Biochemist: The target is a TIR domain-containing protein from Gammaproteobacteria, possibly just one domain of it: MAKVPVFYSFHFDNDVMRVQQIRNIGSLDGNPPTSPNEWEKLKRTGNKAVENWIDQNMKYKRCIIVLIGSETASRPWVEHEIIKAWNDGKALLGIHIHNLKCPRNGISRKGKNPFDLIKFTDGRALSSVVPCYDPSSINTYQDIASNISNWIDYAIRHKAN

The starting design is a 93-residue minibinder: SDEEKNKLIEEFKKDLASLIKEFKKNKDLKYLLSKALIYEHVFEGIIEDDSFSYKQKEKVISLISKFNKDALKVLKEYKKKNPGADLYKLPDN

The predicted pose of the binder on its target:
Amino acid sequence: MAKVPVFYSFHFDNDVMRVQQIRNIGSLDGNPPTSPNEWEKLKRTGNKAVENWIDQNMKYKRCIIVLIGSETASRPWVEHEIIKAWNDGKALLGIHIHNLKCPRNGISRKGKNPFDLIKFTDGRALSSVVPCYDPSSINTYQDIASNISNWIDYAIRHKAN
Amino acid sequence: SDEEKNKLIEEFKKDLASLIKEFKKNKDLKYLLSKALIYEHVFEGIIEDDSFSYKQKEKVISLISKFNKDALKVLKEYKKKNPGADLYKLPDN
Repeated sequence: MAKVPVFYSFHFDNDVMRVQQIRNIGSLDGNPPTSPNEWEKLKRTGNKAVENWIDQNMKYKRCIIVLIGSETASRPWVEHEIIKAWNDGKALLGIHIHNLKCPRNGISRKGKNPFDLIKFTDGRALSSVVPCYDPSSINTYQDIASNISNWIDYAIRHKAN
Repeated sequence: SDEEKNKLIEEFKKDLASLIKEFKKNKDLKYLLSKALIYEHVFEGIIEDDSFSYKQKEKVISLISKFNKDALKVLKEYKKKNPGADLYKLPDN
């Protein structure tokens, strides 16, 4: 089965260790992290090269997954990433991840759905057309792992329609 | 080595502080966003790399936390002085 190319958007300092659990689900071809050696190359090449690298690494992603922790909706970049993804024709979905245990901080509070906060010009919230899943608080990882491919497939088909 | 890794992390601290200063001067929101995203990718690579100590990983989490707080502050000030200056908007239906 071919892996779906996805991009994860998340609040780094609160959620990076929850996100690592999701990256290990084998059905997904997520964006690999940039190594320090790759960063040194990009830094030497210049600022335009850094911008081009971001654009090229997102160009072929079909789906953007927003991983929603307690402060994800207040992340300074989240609205920009979501609107750009939508306007580029990419599928979007949200997954609440507050019940995934973080080795640093345990579980957290459920955060706002950022798609509720972004509106079309007619006043409809983006959440009216973008699915957002709230996995079970019991066996949270297994719920995500068993469903995430189906959630991605739905989001891609829904956007295409 | 530990010394090389600690030097790298200190370089990241300086780079993030410089990025906030650059934004205050040039108001280039797209550039700020692009650089912020690449730093998040680099730091995630450090978190996944077992050759970095727990203390080093905690330091990079702390650096991005401070950067995000500083960035939020300067973006709020920018939006106050420039009402309606959104980088992107959803299209009409």

What is the site like?

Structural biologist: It is largely helical and rich in aromatic residues, including target Phe12, Trp39 and Trp77, with charged ones such as Asp13 and Arg23 among them. The binder meets it mainly through helices 2 and 3. Every structure and outcome here is predicted from a modelled interface, not measured.

Biochemist: What does Y31F do?

Structural biologist: Binder Tyr31, in helix 2, lies against target Asn47 and hydrogen bonds to it. The design scores level with the start, which remains the parent sequence. Phenylalanine keeps the contact without the bond, suggesting that the hydroxyl adds little.

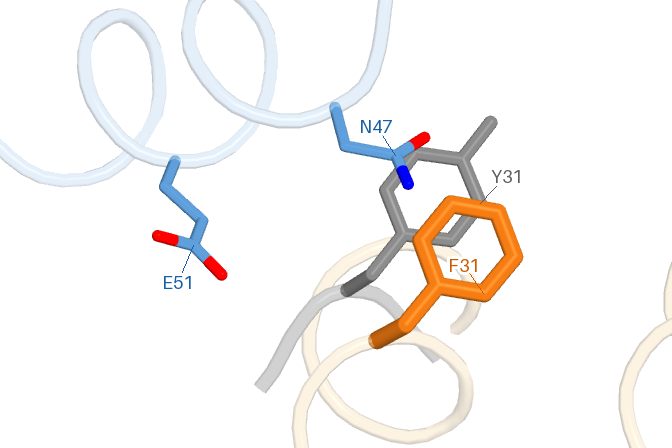
Y31F beside target Asn47 and Glu51, with the old side chain gray, the new one orange and target residues blue. Only one of the repeated predictions is pictured each time, with dashes for its possible hydrogen bonds; the text goes by what most predictions agree on, which may be fewer bonds.

Biochemist: And L75V?

Structural biologist: In helix 3, binder Leu75 rests on target Pro76 and Trp77. This scores about the same as the parent sequence and is not kept. The shorter valine makes no consistent contact, so that packing appears dispensable here.

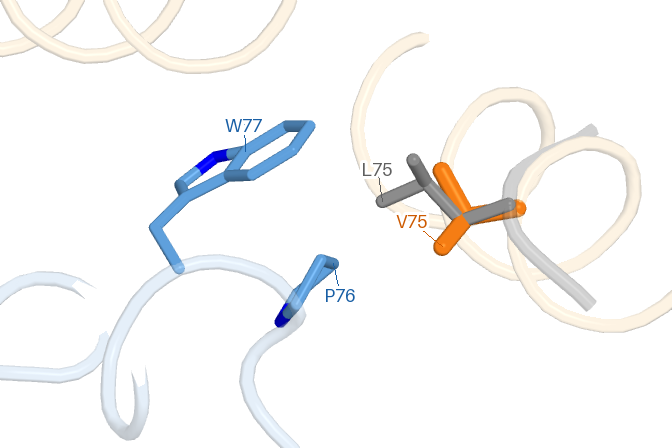
L75V with target Pro76 and Trp77.

Biochemist: What about Y31T/L90F?

Structural biologist: Binder Tyr31 bonds to target Asn47, while the binder's loop residue Leu90 nestles among target Ile83, Trp86, Ile118, Phe120 and Leu126. The pair scores on a par with the parent sequence, which stays. Threonine only grazes target Glu51, and phenylalanine meets target Thr121 while its backbone bonds to Asn87. The contacts don't explain why leaving that hydrophobic cluster costs so little.

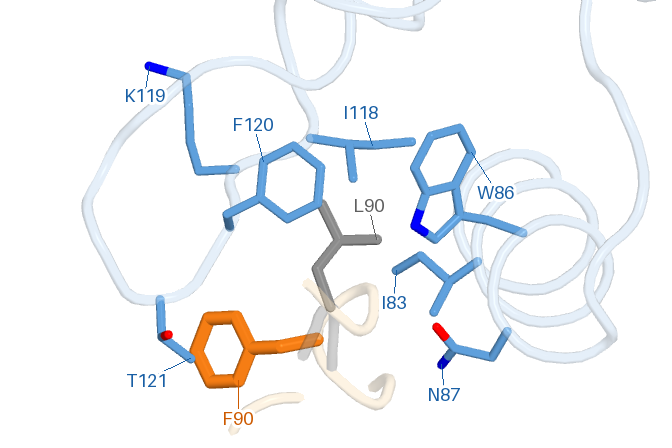
L90F with target Ile83, Trp86, Asn87, Ile118, Phe120 and Thr121.

Biochemist: How does E44D fare?

Structural biologist: Binder Glu44, in helix 2, forms a salt bridge with target Arg23 and touches Phe10, Phe12 and Pro33. The design roughly ties with the parent sequence and is set aside. Aspartate retains the bridge and the target Phe10 contact, so the charge may be enough in this setting.

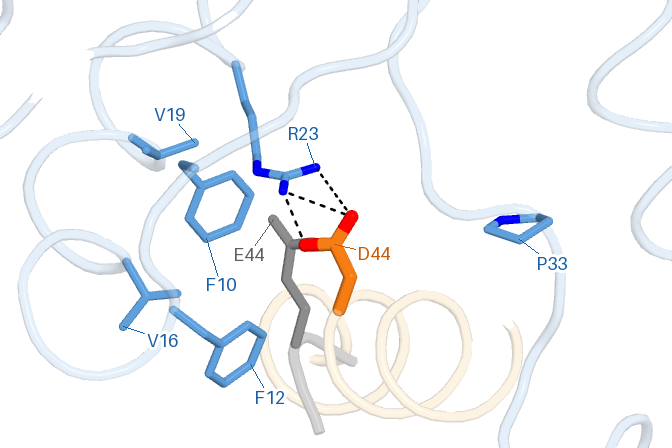
E44D with target Phe10, Phe12, Arg23 and Pro33.

Biochemist: What happens with L33F?

Structural biologist: Binder Leu33, in helix 2, sits against target Trp77 and His80. The design scores above the parent sequence and replaces it. Phenylalanine keeps both partners and also reaches target Glu81. Its broad, flat ring probably suits these aromatic neighbours better than a branched chain.

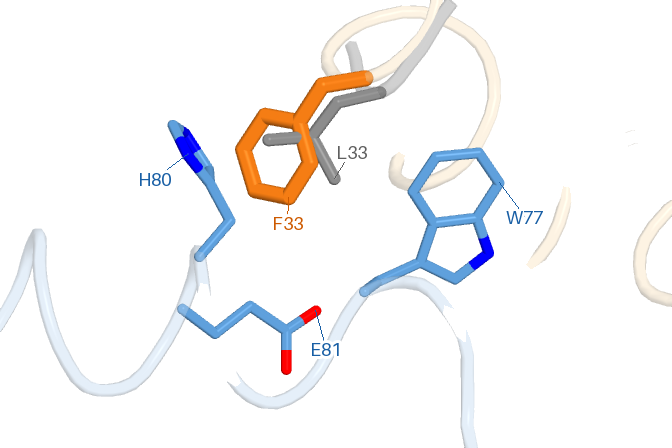
L33F with target Trp77, His80 and Glu81.

Biochemist: And K89F?

Structural biologist: Binder Lys89, in a loop, hydrogen bonds through its backbone to target Asn87. This one scores below the parent sequence, so lysine stays. Phenylalanine leans on target Lys119 and the backbone bond disappears, perhaps because the loop shifts to accommodate the ring.

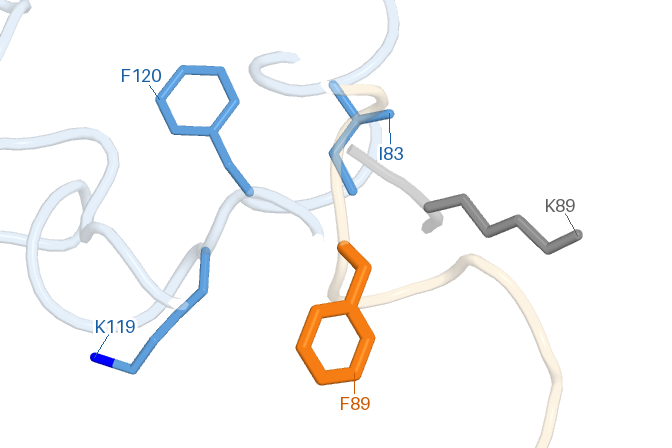
K89F with target Ile83, Lys119 and Phe120.

Biochemist: What does I64R do?

Structural biologist: Binder Ile64, in helix 3, presses against target Phe12. The design scores far below the parent sequence and is dropped. The binder cannot be placed reliably, so there are no new contacts to describe. A long, charged side chain probably fits poorly where a compact hydrophobic one meets that ring.

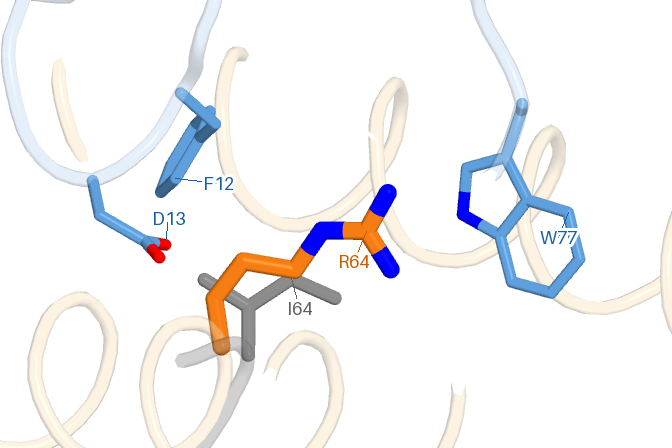
I64R with target Phe12, Asp13 and Trp77.

Biochemist: How about S34L/I61R?

Structural biologist: Binder Ser34, in helix 2, touches target Ile54, and binder Ile61, in helix 3, touches target Asp13 and Arg104. Together the mutations score below the parent sequence, and neither is kept. Leucine adds contact with target Glu51. Arginine bonds to the backbone of target Asp13 but brings its positive charge close to Arg104. Repulsion is a plausible cause, though neither mutation is tested alone.

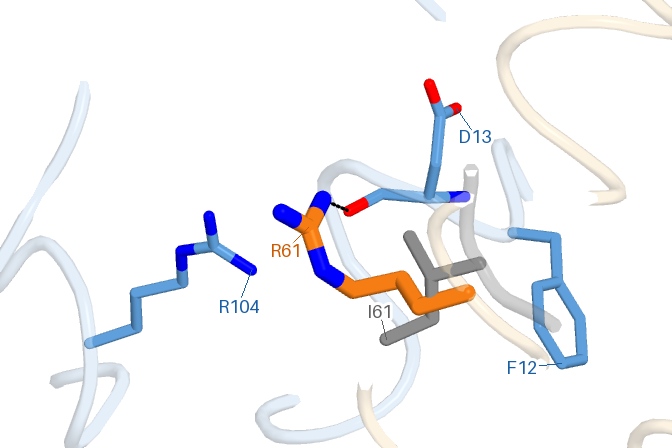
I61R with target Phe12, Asp13 and Arg104.

Biochemist: And K79A?

Structural biologist: From helix 3, binder Lys79 makes a salt bridge with target Glu79. Scoring far below the parent sequence, the design is discarded. Alanine has no lasting contact with the target, which suggests that the charge pair matters in this parent sequence.

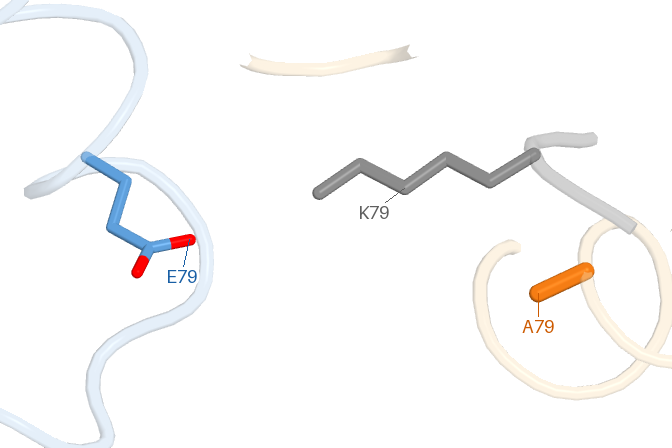
K79A with target Glu79.

Biochemist: What comes of A36G/Y39M?

Structural biologist: Both lie in binder helix 2, Ala36 against target Trp77 and Tyr39 against target Trp39. The pair scores above the parent sequence and is carried forward alongside L33F. Glycine only brushes target Trp77, while methionine stays on target Trp39, which gains packing and a hydrogen bond from binder Asp15. Flexible methionine may let the binder settle around that tryptophan, but either mutation could be responsible.

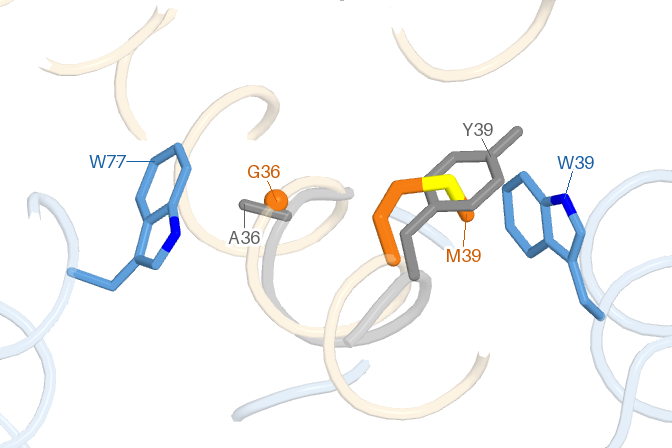
A36G/Y39M with target Trp39 and Trp77.

Biochemist: What about K35I/L72P?

Structural biologist: Binder Lys35, in helix 2, lies along target Trp39 and Val50, and binder Leu72, in helix 3, meets target Pro76. The result scores below the parent sequence, which stands. Isoleucine scarcely reaches target Val50, while proline still touches Pro76. Lost packing could be the cause, as could proline's tendency to disrupt a helix.

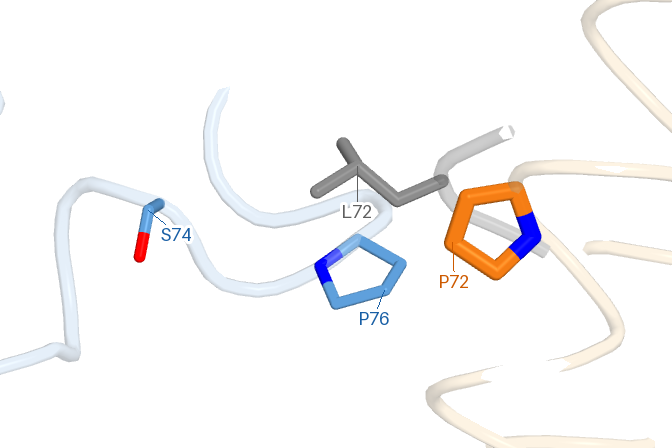
L72P with target Ser74 and Pro76.

Biochemist: How does N68Y fare?

Structural biologist: Binder Asn68, in helix 3, touches target Pro76 at this stage. The design scores above the parent sequence and takes its place. Tyrosine keeps that contact, adds target His11 and Asp13, and hydrogen bonds to the backbone of target Phe12. The likely benefit is a larger side chain that both fills space and offers a polar tip.

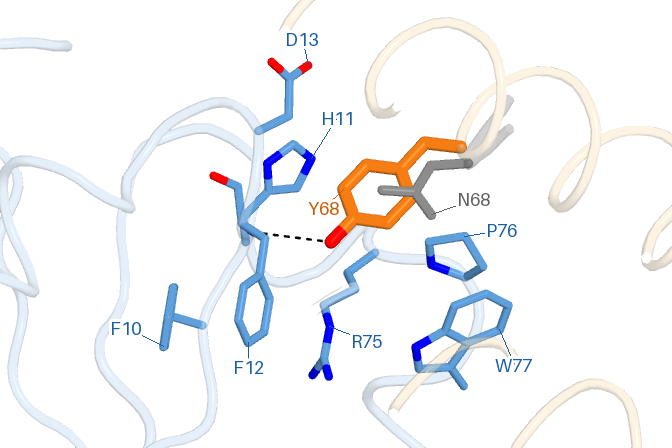
N68Y with target His11, Phe12, Asp13 and Pro76.

Biochemist: And I64R/A71V?

Structural biologist: In helix 3, binder Ile64 now rests on target Asp13, and binder Ala71 on target Pro76 and Trp77. This scores far below the parent sequence and is not retained. No dependable arrangement of the complex emerges. That echoes I64R alone, so arginine is the likelier cause, while valine's effect is unknown.

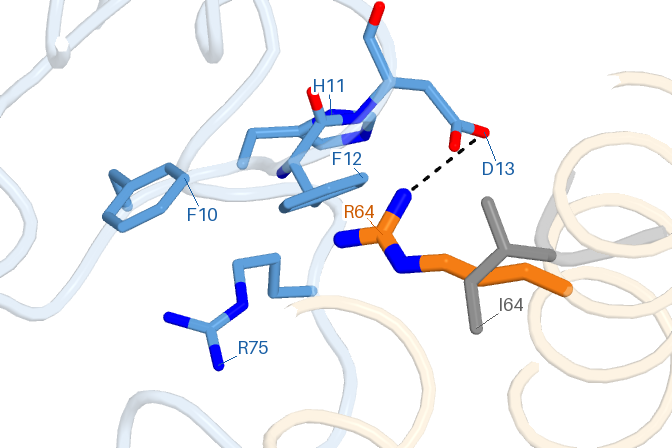
I64R with target Phe10, His11, Phe12, Asp13 and Arg75.

Biochemist: What does I64A do?

Structural biologist: It trims the same binder isoleucine beside target Asp13. The design scores far below the parent sequence, so isoleucine stays. Alanine touches target Phe12 instead, and the distant binder Tyr31 loses its bond to target Asn47, hinting at a shifted interface. Taken with the arginine result, this suggests a need for medium-sized hydrophobic bulk.

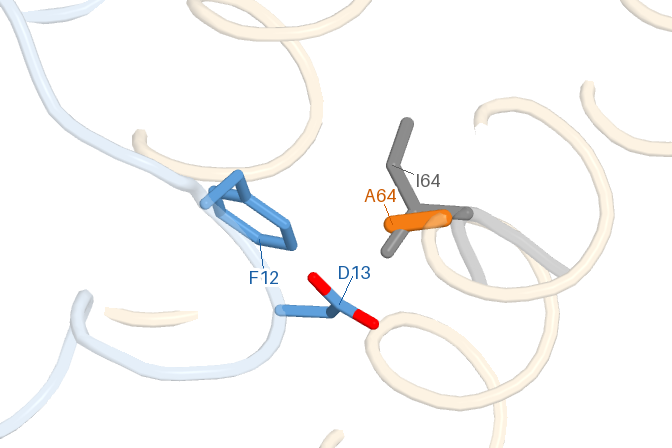
I64A with target Phe12 and Asp13.

Biochemist: How about F33L/E44D?

Structural biologist: Binder Phe33 contacts target Trp77 and His80, while binder Glu44 pairs with target Arg23 and lies against Phe12, Val16 and Pro33. The combination scores far below the parent sequence and is dropped. Leucine keeps both partners, but aspartate keeps only the salt bridge. Undoing the helpful L33F probably contributes, and the shorter acid, tolerated earlier, may cost more here.

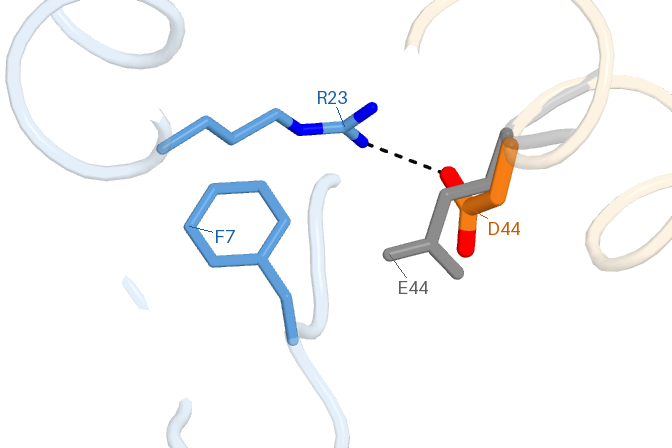
E44D with target Phe7 and Arg23, the old binder laid onto the new pose.

Biochemist: And F43N?

Structural biologist: Binder Phe43, in helix 2, covers target Phe12 and Val16. With asparagine the design scores far below the parent sequence, which is unchanged. The new residue touches target Phe12 but loses Val16. A small polar amide is probably a poor substitute for a ring on this hydrophobic patch.

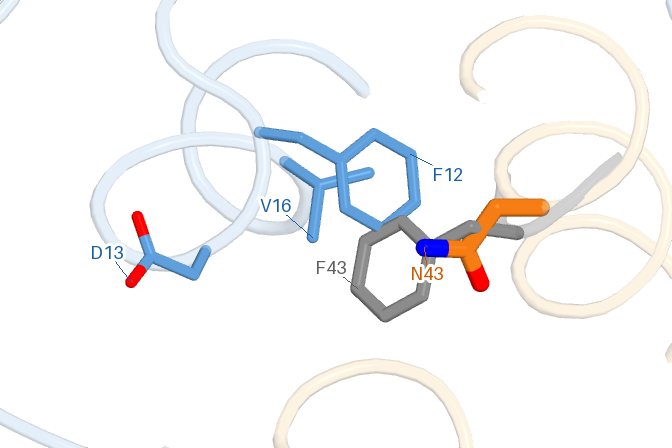
F43N with target Phe12, Asp13 and Val16.

Biochemist: Which design is best overall?

Structural biologist: The one carrying L33F/A36G/Y39M/N68Y, which scores far above the start and has a confidently predicted interface. Its sequence is: SDEEKNKLIEEFKKDLASLIKEFKKNKDLKYLFSKGLIMEHVFEGIIEDDSFSYKQKEKVISLISKFYKDALKVLKEYKKKNPGADLYKLPDN

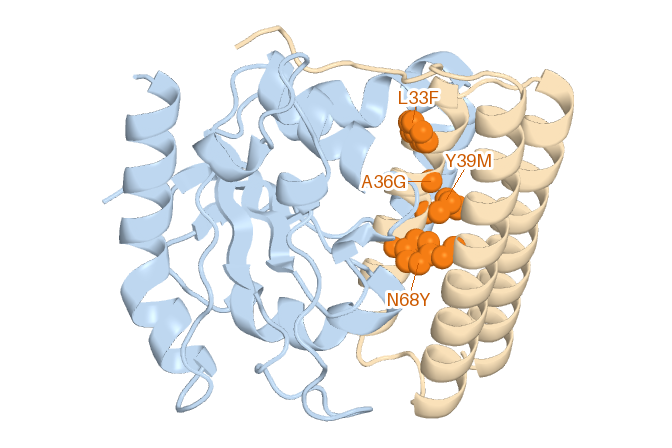
The whole final complex, with the target pale blue, the binder pale orange and side chains that differ from the start as orange spheres.

Biochemist: So what does this target want from a binder?

Structural biologist: The predictions favor hydrophobic cover around target Phe12, Asp13 and Val16, with a ring at binder position 43, isoleucine at 64, and a tyrosine at 68 that also bonds to the target backbone. They favor phenylalanine at binder position 33, against target Trp77 and His80, and binder Gly36 and Met39 as a pair beside the target's Trp77 and Trp39. They also support keeping an acid at binder position 44 opposite target Arg23, with glutamate the safer choice, and lysines at binder positions 79 and 89.

On the binder, they disfavor arginine or alanine at 64, a small polar residue at 43, alanine at 79 and phenylalanine at 89. Positive charge beside target Arg104 and proline within helix 3 also look worth avoiding, though each appears only alongside another mutation.